Mutating a nanobody against Steinernema eIF-4F

The target is the eIF-4F 25 kDa subunit from Steinernema: MDMPPAFSPIEKRALAEDSFKPEDGEKLNMLGNTFVLWYLENERNREWKDCVKEIGAFESVQGCLAVYLAVKPPSNLAFGYDYMLFKEGVKPMWEDENNRNGGRWRVSIESRKNHSYIRTDSYWHDLMEAFVEGHFADSEDILGIVVNRRSKGDKISVWTRDASNEEATERVGKELKKLLGMPKSDKMAYFAHKMEAGQAEM

The starting binder is a 118-residue nanobody: EVQLVESGGGLVQPGGSLRLSCTASGMSFGFNRMGWYRQAPGNQRELAATILSMGAINYADSVKGRFTISRDKNTVYLQMNSLKPEDTAVYYCHLVRFIPGGPPTEYWGQGTQVTVSS

Backbone model:
């Protein structure tokens, strides 16, 4: 039986760490946290835990750029694949002890217009910068960000620690909406991880 | 196609100030580095200042403390204070785009003349 090769988000030309090196005398700009980038493979015949793969970790602006350059942009992921960027020590799954009582703001990107992939990549980039640099007022309670590549419209999410903290949740949502400059065709809603999808869109 | 539009050069007395700006049009998202290089007559083009999209800044030693680089998305600014005759040069806006899966691409402005004369 001839199996097609598995999709890989890794860019072979960008994998070498020496493809981005500080100039002589340049200091690393530390982020204050260590972050881990993961991806999810869309492999239907395997358990989900065997589909979640770690790509790389970073704790500096320079490290973030190196990891960013080592992977394809979200719009070049195969459908069904995810990127998940989480603080060190937090696994990118709701069952993790840090995520169990949390939730996520989910942005649904309208797919009926040409160039919706530009918004997917732009949202991911802008969210990544804000997340890793701690620009949200509630940065300590934002645990990760996720992009889902989907044929019916991509999703981008901000994962928060405590879904019951209504004030903090509202603040994150307002800041996210402002950060992304969303058109009305893109929708945003909050979901507690334990309460499944079904809450009204925002 | 990315285009860089520069402004703010001119003639100023020693000790004076100028503010340069450069807007990258035709560019969307992505990690990038913007900055300013300068070239005095008879010299090689040299770095003055750079700033990454994530805000990391690098200055040449000759301008530290006098020049301040900042940015707002795709527009970069260079505030030049306490200008000296040796700052006289053509200042070029520089953009490097970091694109996953390919080599970085770079773009240069047309340059703007800064003249500091006593």
């Amino acid at each position: 039986m001839d199996m097609p090769p598995a999709f890989s988000p890794i860019e072979k030309r960008a994998l070498a760490e020496d493809s981005f090196k500080p100039e002589d005398g340049e200091k690393l700009n530390m982020l204050g946290n260590t972050f881990v980038l993961w991806y999810l493979e869309n492999e239907r015949n395997r358990e989900w835990k065997d589909c979640v793969k770690e790509i790389g970790a970073f704790e500096s602006v320079q490290g973030c750029l190196a990891v960013y350059l080592a992977v394809k942009p979200p719009s070049n992921l195969a459908f069904g694949y995810d990127y998940m960027l989480f603080k060190e020590g937090v696994k990118p799954m709701w069952e993790d002890e840090n995520n169990r009582n949390g939730g996520r703001w989910r942005v649904s990107i309208e797919s009926r217009k040409n160039h919706s992939y530009i918004r997917t990549d732009s949202y991911w980039h802008d969210l990544m910068e804000a997340f890793v640099e701690g620009h949200f007022a509630d940065s300590e309670d934002i645990l990760g960000i996720v992009v889902n590549r989907r044929s019916k419209g991509d999703k981008i999410s901000v994962w928060t620690r405590d879904a019951s903290n209504e004030e903090a949740t509202e603040r994150v949502g307002k800041e996210l909406k402002k950060l992304l400059g969303m058109p009305k065709s893109d929708k945003m809603a909050y979901f507690a991880h334990k309460m499944e999808a079904g809450q009204a869109e925002m | 196609e990315v285009q860089l539009v520069e402004s703010g050069g001119g003639l100023v007395q020693p000790g004076g100030s100028l503010r340069l700006s450069c807007t990258a049009s035709g560019m969307s998202f992505g990690f990038n580095r913007m900055g300013w290089y300068r070239q005095a007559p008879g010299n090689q083009r040299e770095l003055a200042a750079t700033i990454l999209s994530m805000g990391a800044i690098n200055y040449a030693d000759s301008v530290k403390g006098r020049f301040t680089i900042s940015r707002d998305k795709n527009t970069v600014y260079l505030q030049m204070n306490s200008l000296k005759p040796e700052d006289t040069a053509v200042y070029y806006c520089h953009l490097v785009r970091f694109i996953p899966g390919g080599p970085p691409t770079e773009y240069w402005g047309q340059g703007t003349q800064v003249t500091v004369s006593s």

The site spans two helical stretches of the target, one bearing Val61, Cys64, Leu65, Tyr68 and Leu69, the other running from Asp121 to Glu133, plus nearby loops. Initially, the binder's Phe29, Gly30 and Phe31 (CDR1) gather around target His125, Met54 and Ala56 (CDR2) lie near Val61 and Asn29, and Phe98 and Pro100 (CDR3) cover Leu69. Numbering is sequential along each chain, rather than by an antibody scheme.

All structures here are computed, so every effect on binding is a prediction, not a measurement. Each step mutates the template, meaning the best design so far. Mutated residues belong to the binder, and the partners they contact belong to the target.

Q: Is the Phe31Met + Pro100Trp variant predicted to bind more strongly or more weakly than the template?

A: More weakly. Phe31 lies among target Leu65, Tyr68, His125, Met128 and Glu129, while Pro100 touches Leu69 and Pro73. The variant has no reliable pose, so its contacts cannot be read. Losing the ring at 31 or adding bulk at 100 could be responsible.

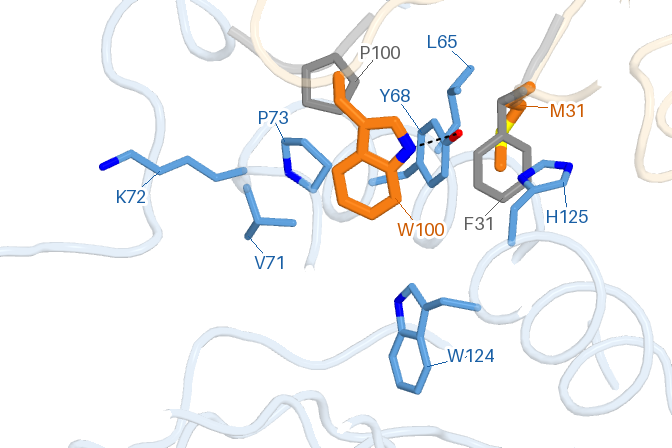
Phe31Met + Pro100Trp near target Tyr68, Pro73 and His125, with old side chains gray, new ones orange and target residues blue. Throughout, dashed lines are the polar contacts of just the one model drawn; some don't hold up in repeat predictions, and the text doesn't count them.

Q: Is Gly55Leu + Pro100His predicted to be beneficial, detrimental or neutral?

A: Highly beneficial. Gly55 has no stable partner, whereas Leu55 packs against target Leu31 and Glu133 and hydrogen-bonds to Asn29 through its backbone. His100 keeps proline's contact with Pro73 and adds hydrogen bonds to the Tyr68 side chain and the backbone of Tyr68 and Val71, polar groups that proline cannot satisfy. Binder Ser53 also bonds to Glu133, while Met54 leaves Val61, Cys64 and Glu129. Either mutation may drive the gain, and both enter the template.

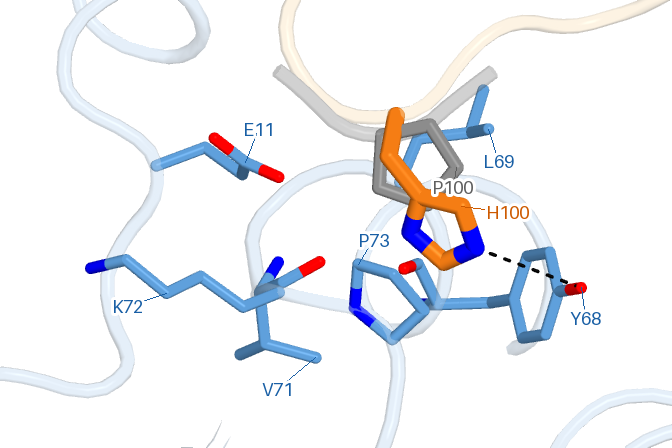
Pro100His beside target Tyr68, Val71 and Pro73.

Q: How does predicted affinity change with Leu52Asn + Met54Lys?

A: It falls sharply. Leu52 rests on target Val61 and Leu65, and Met54 only grazes Glu133 and His135. No dependable pose emerges for the variant. A polar amide plausibly suits that greasy patch poorly, though the lysine may share the blame.

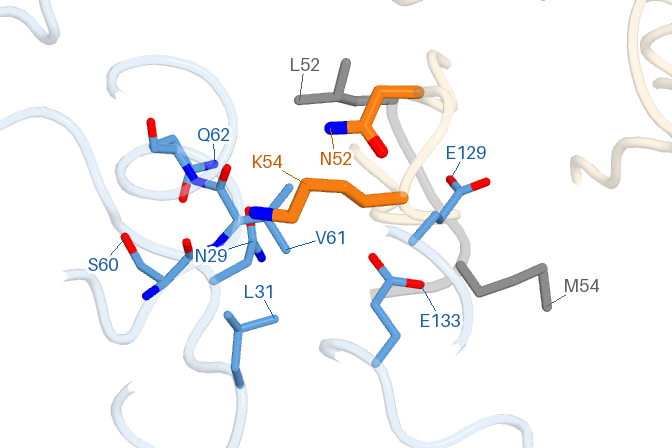
Leu52Asn + Met54Lys laid onto the template's pose, near target Val61 and Glu133.

Q: Is Phe31Tyr + Phe98Arg likely to harm binding?

A: Yes, severe harm is predicted. Tyr31 keeps target Cys64 and reaches Met128, but gives up Leu65, Tyr68 and His125. Arg98 retains Leu69 while losing Phe20 and Leu65. A hydroxyl and a charge both seem ill suited to this largely nonpolar surface.

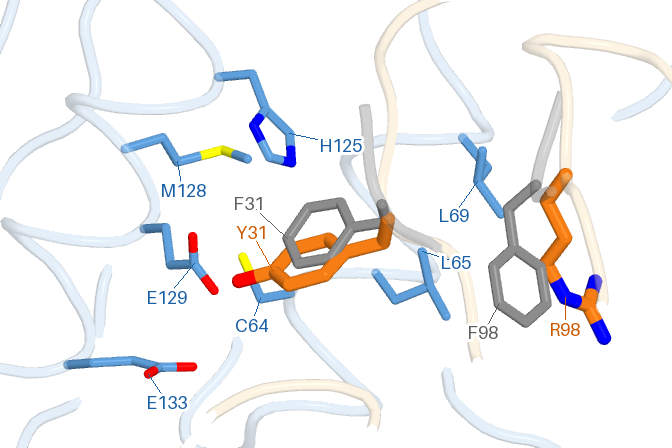
Phe31Tyr + Phe98Arg with target Cys64, Leu65, Leu69 and Met128.

Q: Could Phe31Leu + Gly102Ala cost the binder some of its grip?

A: Yes, the modelled grip loosens greatly. Leu31 still meets target Leu65 and Tyr68, but not Cys64 or His125, suggesting that it fills the space less well than a flat ring. Position 102 has no lasting contact either way, although alanine could alter the loop's shape.

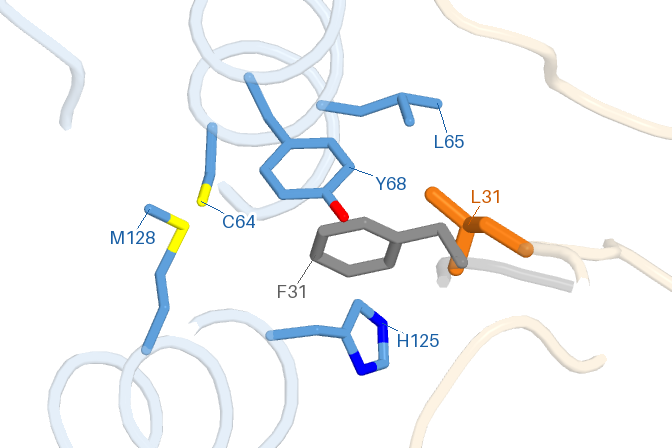
Phe31Leu among target Cys64, Leu65, Tyr68 and His125.

Q: Should Phe31Asn + Ala56Leu bind more strongly or more weakly than the template?

A: Far more weakly, by prediction, and its placement is uncertain. Small, polar asparagine probably cannot replace the ring's packing between target Leu65 and His125. Leucine may also crowd the spot where Ala56 meets Asn29 and Val61.

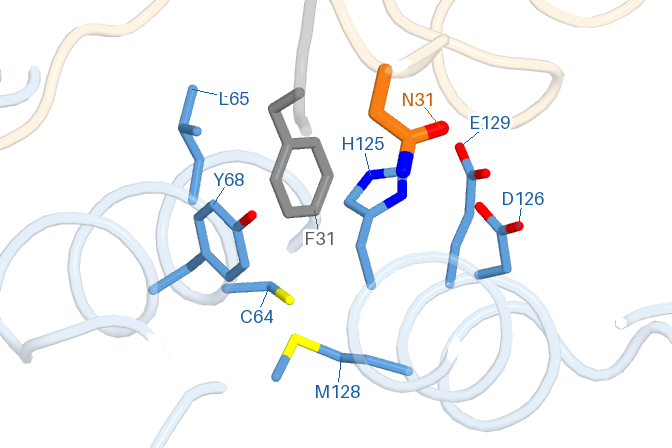
Phe31Asn laid onto the template's pose, near target Leu65, Tyr68 and His125.

Q: Which label fits the predicted effect of Phe29Thr + Phe98Arg: beneficial, detrimental or neutral?

A: Detrimental. Thr29 trades packing on target Asp121 and Ser122 for hydrogen bonds with Ser122 and Asp126. Arg98 touches Leu65 and Leu69 but again misses Phe20, and binder His100 loses its bond to the Tyr68 side chain. The new polar contacts apparently do not repay these losses.

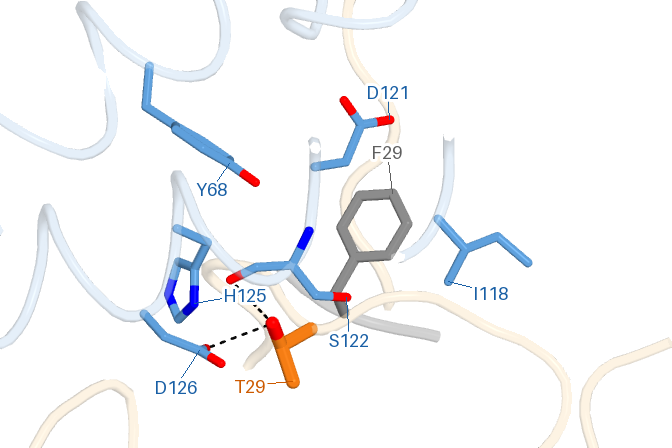
Phe29Thr near target Asp121, Ser122 and Asp126.

Q: What happens to predicted affinity with Gly30Arg + Gly101Ile?

A: It drops steeply. Both glycines only brush the target. Arg30 adds packing on His125 and a salt bridge to Asp126, and Ile101 meets Glu11. However, binder Phe29 slips off Ser122 and His100 loses its Tyr68 side-chain bond. Replacing a flexible glycine may strain either loop, but the contacts do not explain so large a drop.

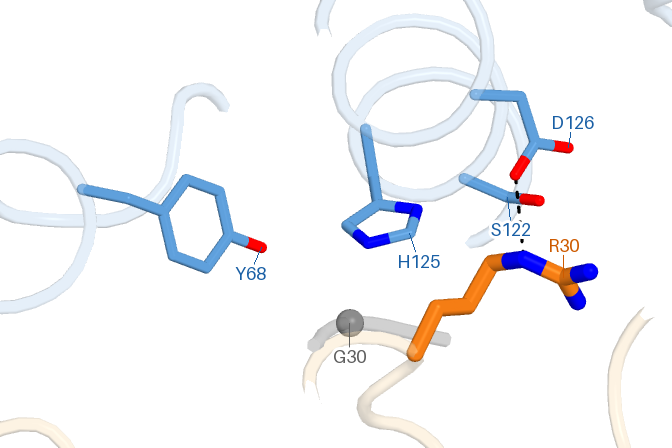
Gly30Arg beside target His125 and Asp126.

Q: Is harm to binding expected from Gly30Asn + Phe98Leu?

A: Yes, and a great deal. Asn30 gains a hydrogen bond to target Tyr68, while Leu98 holds Leu65 and Leu69 without reaching Phe20. Binder Phe29 loses Ser122, and Leu55 loses Leu31. The smaller side chain at 98, a disturbed CDR1, or both may outweigh the new bond.

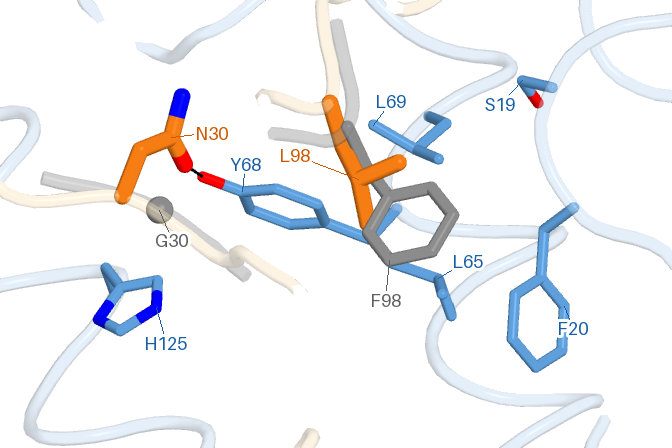
Gly30Asn + Phe98Leu with target Phe20, Leu65, Tyr68 and Leu69.

Q: Might Leu55Gly + His100Arg loosen the binder's hold?

A: Yes, the predicted hold is much looser. Arg100 keeps the bonds to the backbone of target Tyr68 and Val71 and spreads onto Glu11, Leu69 and Lys72, though the Tyr68 side-chain bond goes. Gly55 gives up Asn29 and Leu31 and scarcely reaches Glu133. Binder Ser53 also loses its Glu133 bond, hinting that Leu55 helps seat CDR2.

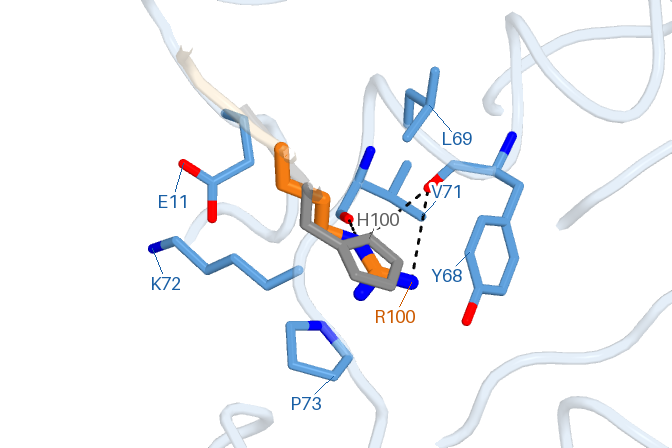
His100Arg near target Glu11, Tyr68, Val71 and Lys72.

Q: Is Ser53Thr + Met54Arg a stronger or weaker predicted binder than the template?

A: Stronger. Thr53 preserves the hydrogen bond to target Glu133 and, with its extra methyl group, packs against Val61, Glu129 and Glu133. Arg54 settles on His135, which methionine only grazed. Its charge may suit the acidic surroundings, although no salt bridge appears. Binder Leu52 and Leu55 ease off Val61 and Leu31, respectively. Both mutations join the template, with their separate contributions unknown.

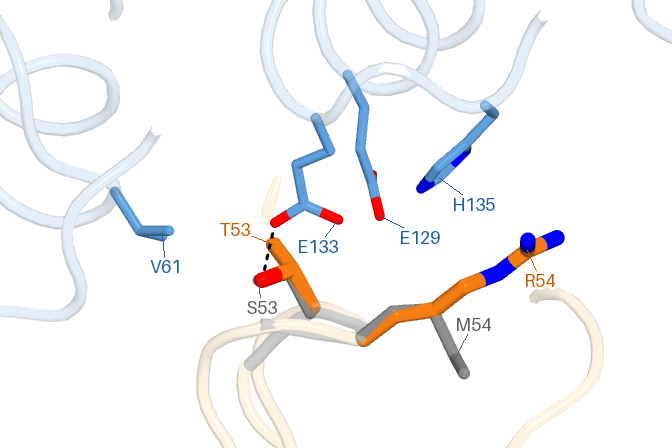
Ser53Thr + Met54Arg with target Val61, Glu129, Glu133 and His135.

Q: Does Arg33Glu + Gly101Phe come out as beneficial, detrimental or neutral in prediction?

A: Roughly neutral, so the template stays. Reversing the charge at 33 removes a salt bridge with target Glu26. Phe101 keeps the backbone-to-backbone bond that Gly101 now makes with Leu69, and adds packing on Ala70, Val71 and Lys72. Gain and loss may cancel, or both may be small.

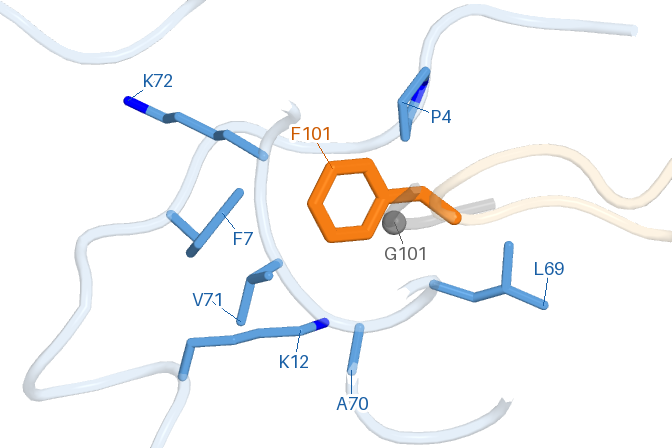
Gly101Phe beside target Leu69, Ala70, Val71 and Lys72.

Q: How does computed affinity respond to Phe29Arg + Gly101Asp?

A: It holds about steady, and neither mutation is kept. Arg29 leaves target Ile118 and Asp121, stays on Ser122 and forms a salt bridge with Asp126. Asp101 loses the backbone bond to Leu69 and finds no other partner. The salt bridge may compensate for what is lost.

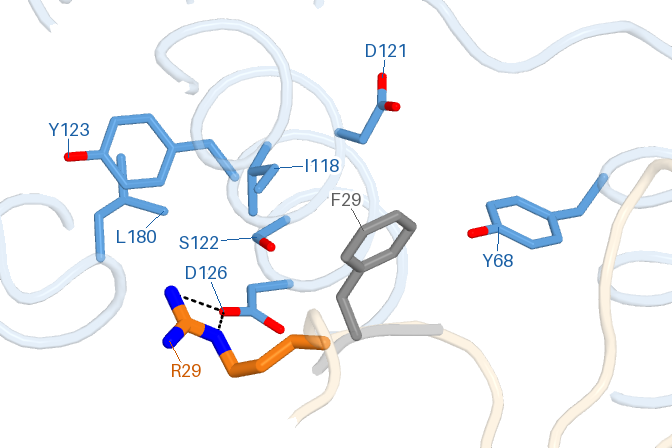
Phe29Arg near target Ile118, Asp121, Ser122 and Asp126.

Q: Is Phe31Leu + Arg54Gln likely to hurt binding?

A: Yes, the predicted damage is large. Leu31 reaches target Leu65, Tyr68 and His125, but again misses Cys64. Gln54 abandons His135 and only skims Glu129 and Glu133. Leu31 has now accompanied a large loss with different companion mutations, which makes it a likely contributor.

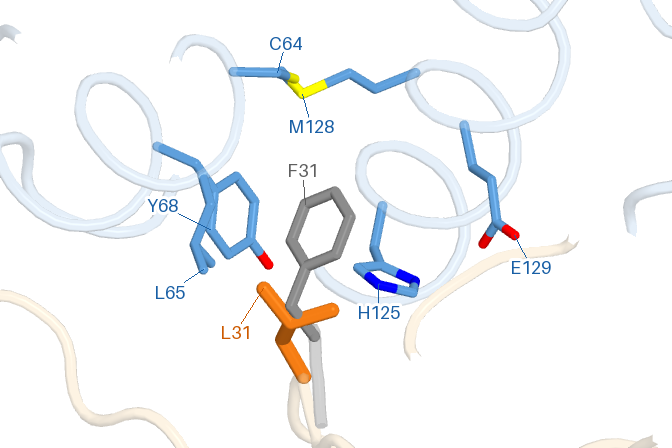
Phe31Leu with target Cys64, Leu65, Tyr68 and His125.

Q: Could Leu52Arg + Leu55Tyr weaken the grip?

A: Yes, the expected grip is far weaker, and no trustworthy pose is found. Leu52 sits lightly against target Val61 and Leu65, an unpromising place for a long, charged side chain. Tyrosine may also be too bulky where Leu55 meets Asn29 and Glu133.

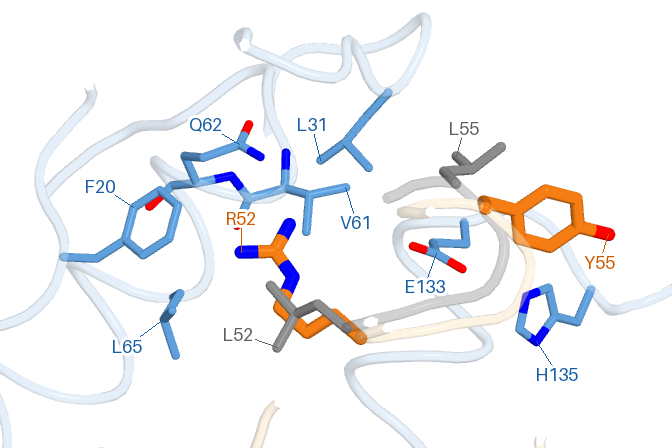
Leu52Arg + Leu55Tyr laid onto the template's pose, near target Val61, Leu65 and Glu133.

Q: Does Gly30Leu + Leu52Ala make a stronger or weaker predicted binder?

A: A much weaker one, whose position on the target is unresolved. Gly30 makes only faint contact with target Tyr68 and His125, as does Leu52 with Val61 and Leu65. Those contacts explain little, so these residues may matter more for loop shape.

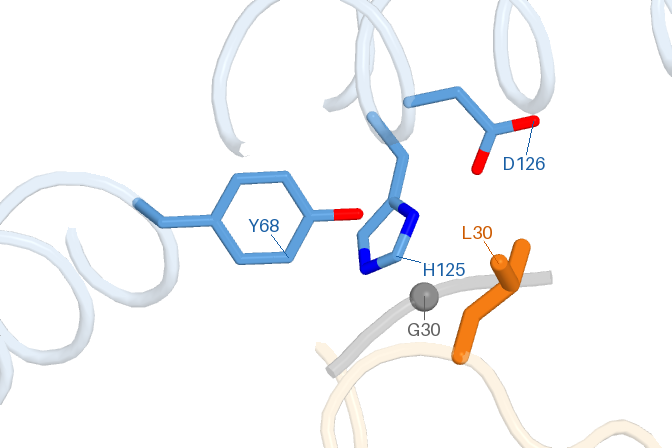
Gly30Leu near target Tyr68, His125 and Asp126.

Q: Is the modelled effect of Gly30Asn + His100Phe beneficial, detrimental or neutral?

A: Detrimental. Asn30 again bonds to target Tyr68. Phe100 packs on Glu11 and the stretch from Ala70 to Pro73, but its ring cannot make histidine's hydrogen bonds. Binder Gly101 also loses its bond to Leu69, and Phe29 leaves Asp121. Broader packing seems not to replace polar anchoring, though Asn30 may also be at fault.

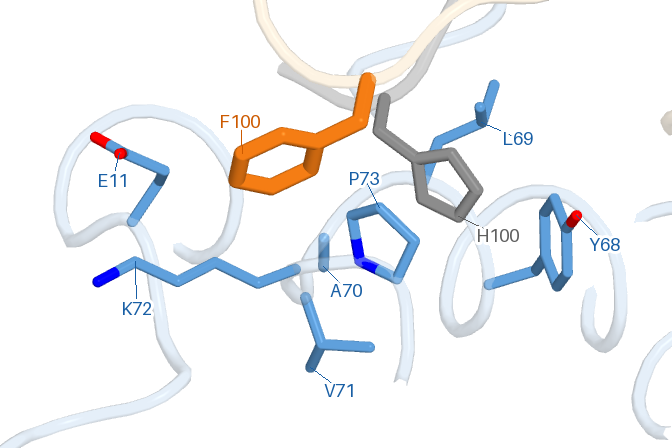
His100Phe beside target Tyr68, Val71, Lys72 and Pro73.

Q: What does Leu55Phe + Gly101Glu do to predicted affinity?

A: It lowers it greatly. Phe55 reproduces leucine's contacts with target Asn29 and Glu133. Glu101 loses the backbone bond to Leu69, and binder His100 loses its Tyr68 side-chain bond. Both bonds also vanish in the roughly neutral Phe29Arg + Gly101Asp variant, so they do not by themselves explain the size of this fall.

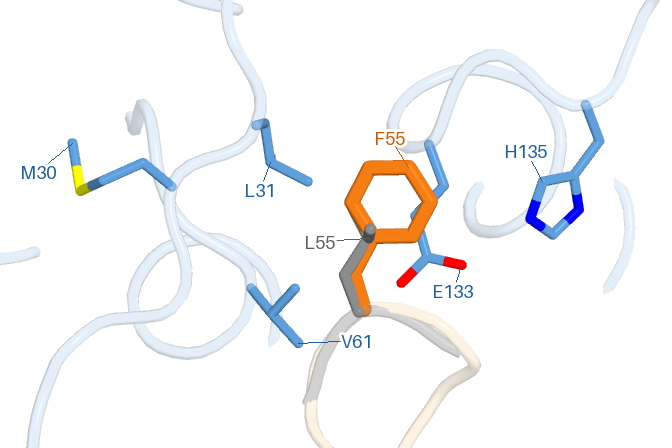
Leu55Phe near target Leu31, Val61 and Glu133.

The best design carries Ser53Thr + Met54Arg + Gly55Leu + Pro100His and is predicted to bind far better than the start, with a confidently modelled interface. Its sequence is: EVQLVESGGGLVQPGGSLRLSCTASGMSFGFNRMGWYRQAPGNQRELAATILTRLAINYADSVKGRFTISRDKNTVYLQMNSLKPEDTAVYYCHLVRFIHGGPPTEYWGQGTQVTVSS

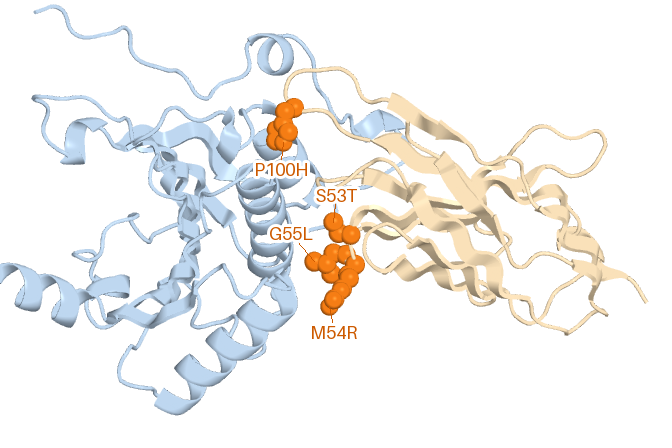
The final complex, with the target pale blue, the binder pale orange and side chains that differ from the start shown as orange spheres.

Q: What does this target want from a binder?

A: The predictions favor phenylalanine at binder positions 31 and 98, covering the nonpolar surface around target Cys64, Leu65, Tyr68 and Leu69. At 100 they favor histidine, which hydrogen-bonds to Tyr68 and Val71 while packing on Pro73. In CDR2 they favor Thr53 bonding to Glu133, Arg54 against His135, and Leu55 beside Asn29 and Glu133. Binder Arg33 and Lys73 add salt bridges to target Glu26 and Asp126. Positions 29, 33 and 101 appear more tolerant, each changing in a variant of about equal predicted affinity.

The predictions argue against replacing Phe31, Phe98 or Leu52, putting a side chain on Gly30, or swapping Leu55 for glycine or an aromatic ring. Because mutations come in pairs, these lessons are inferences, best supported where a position is tried repeatedly, as with Phe31.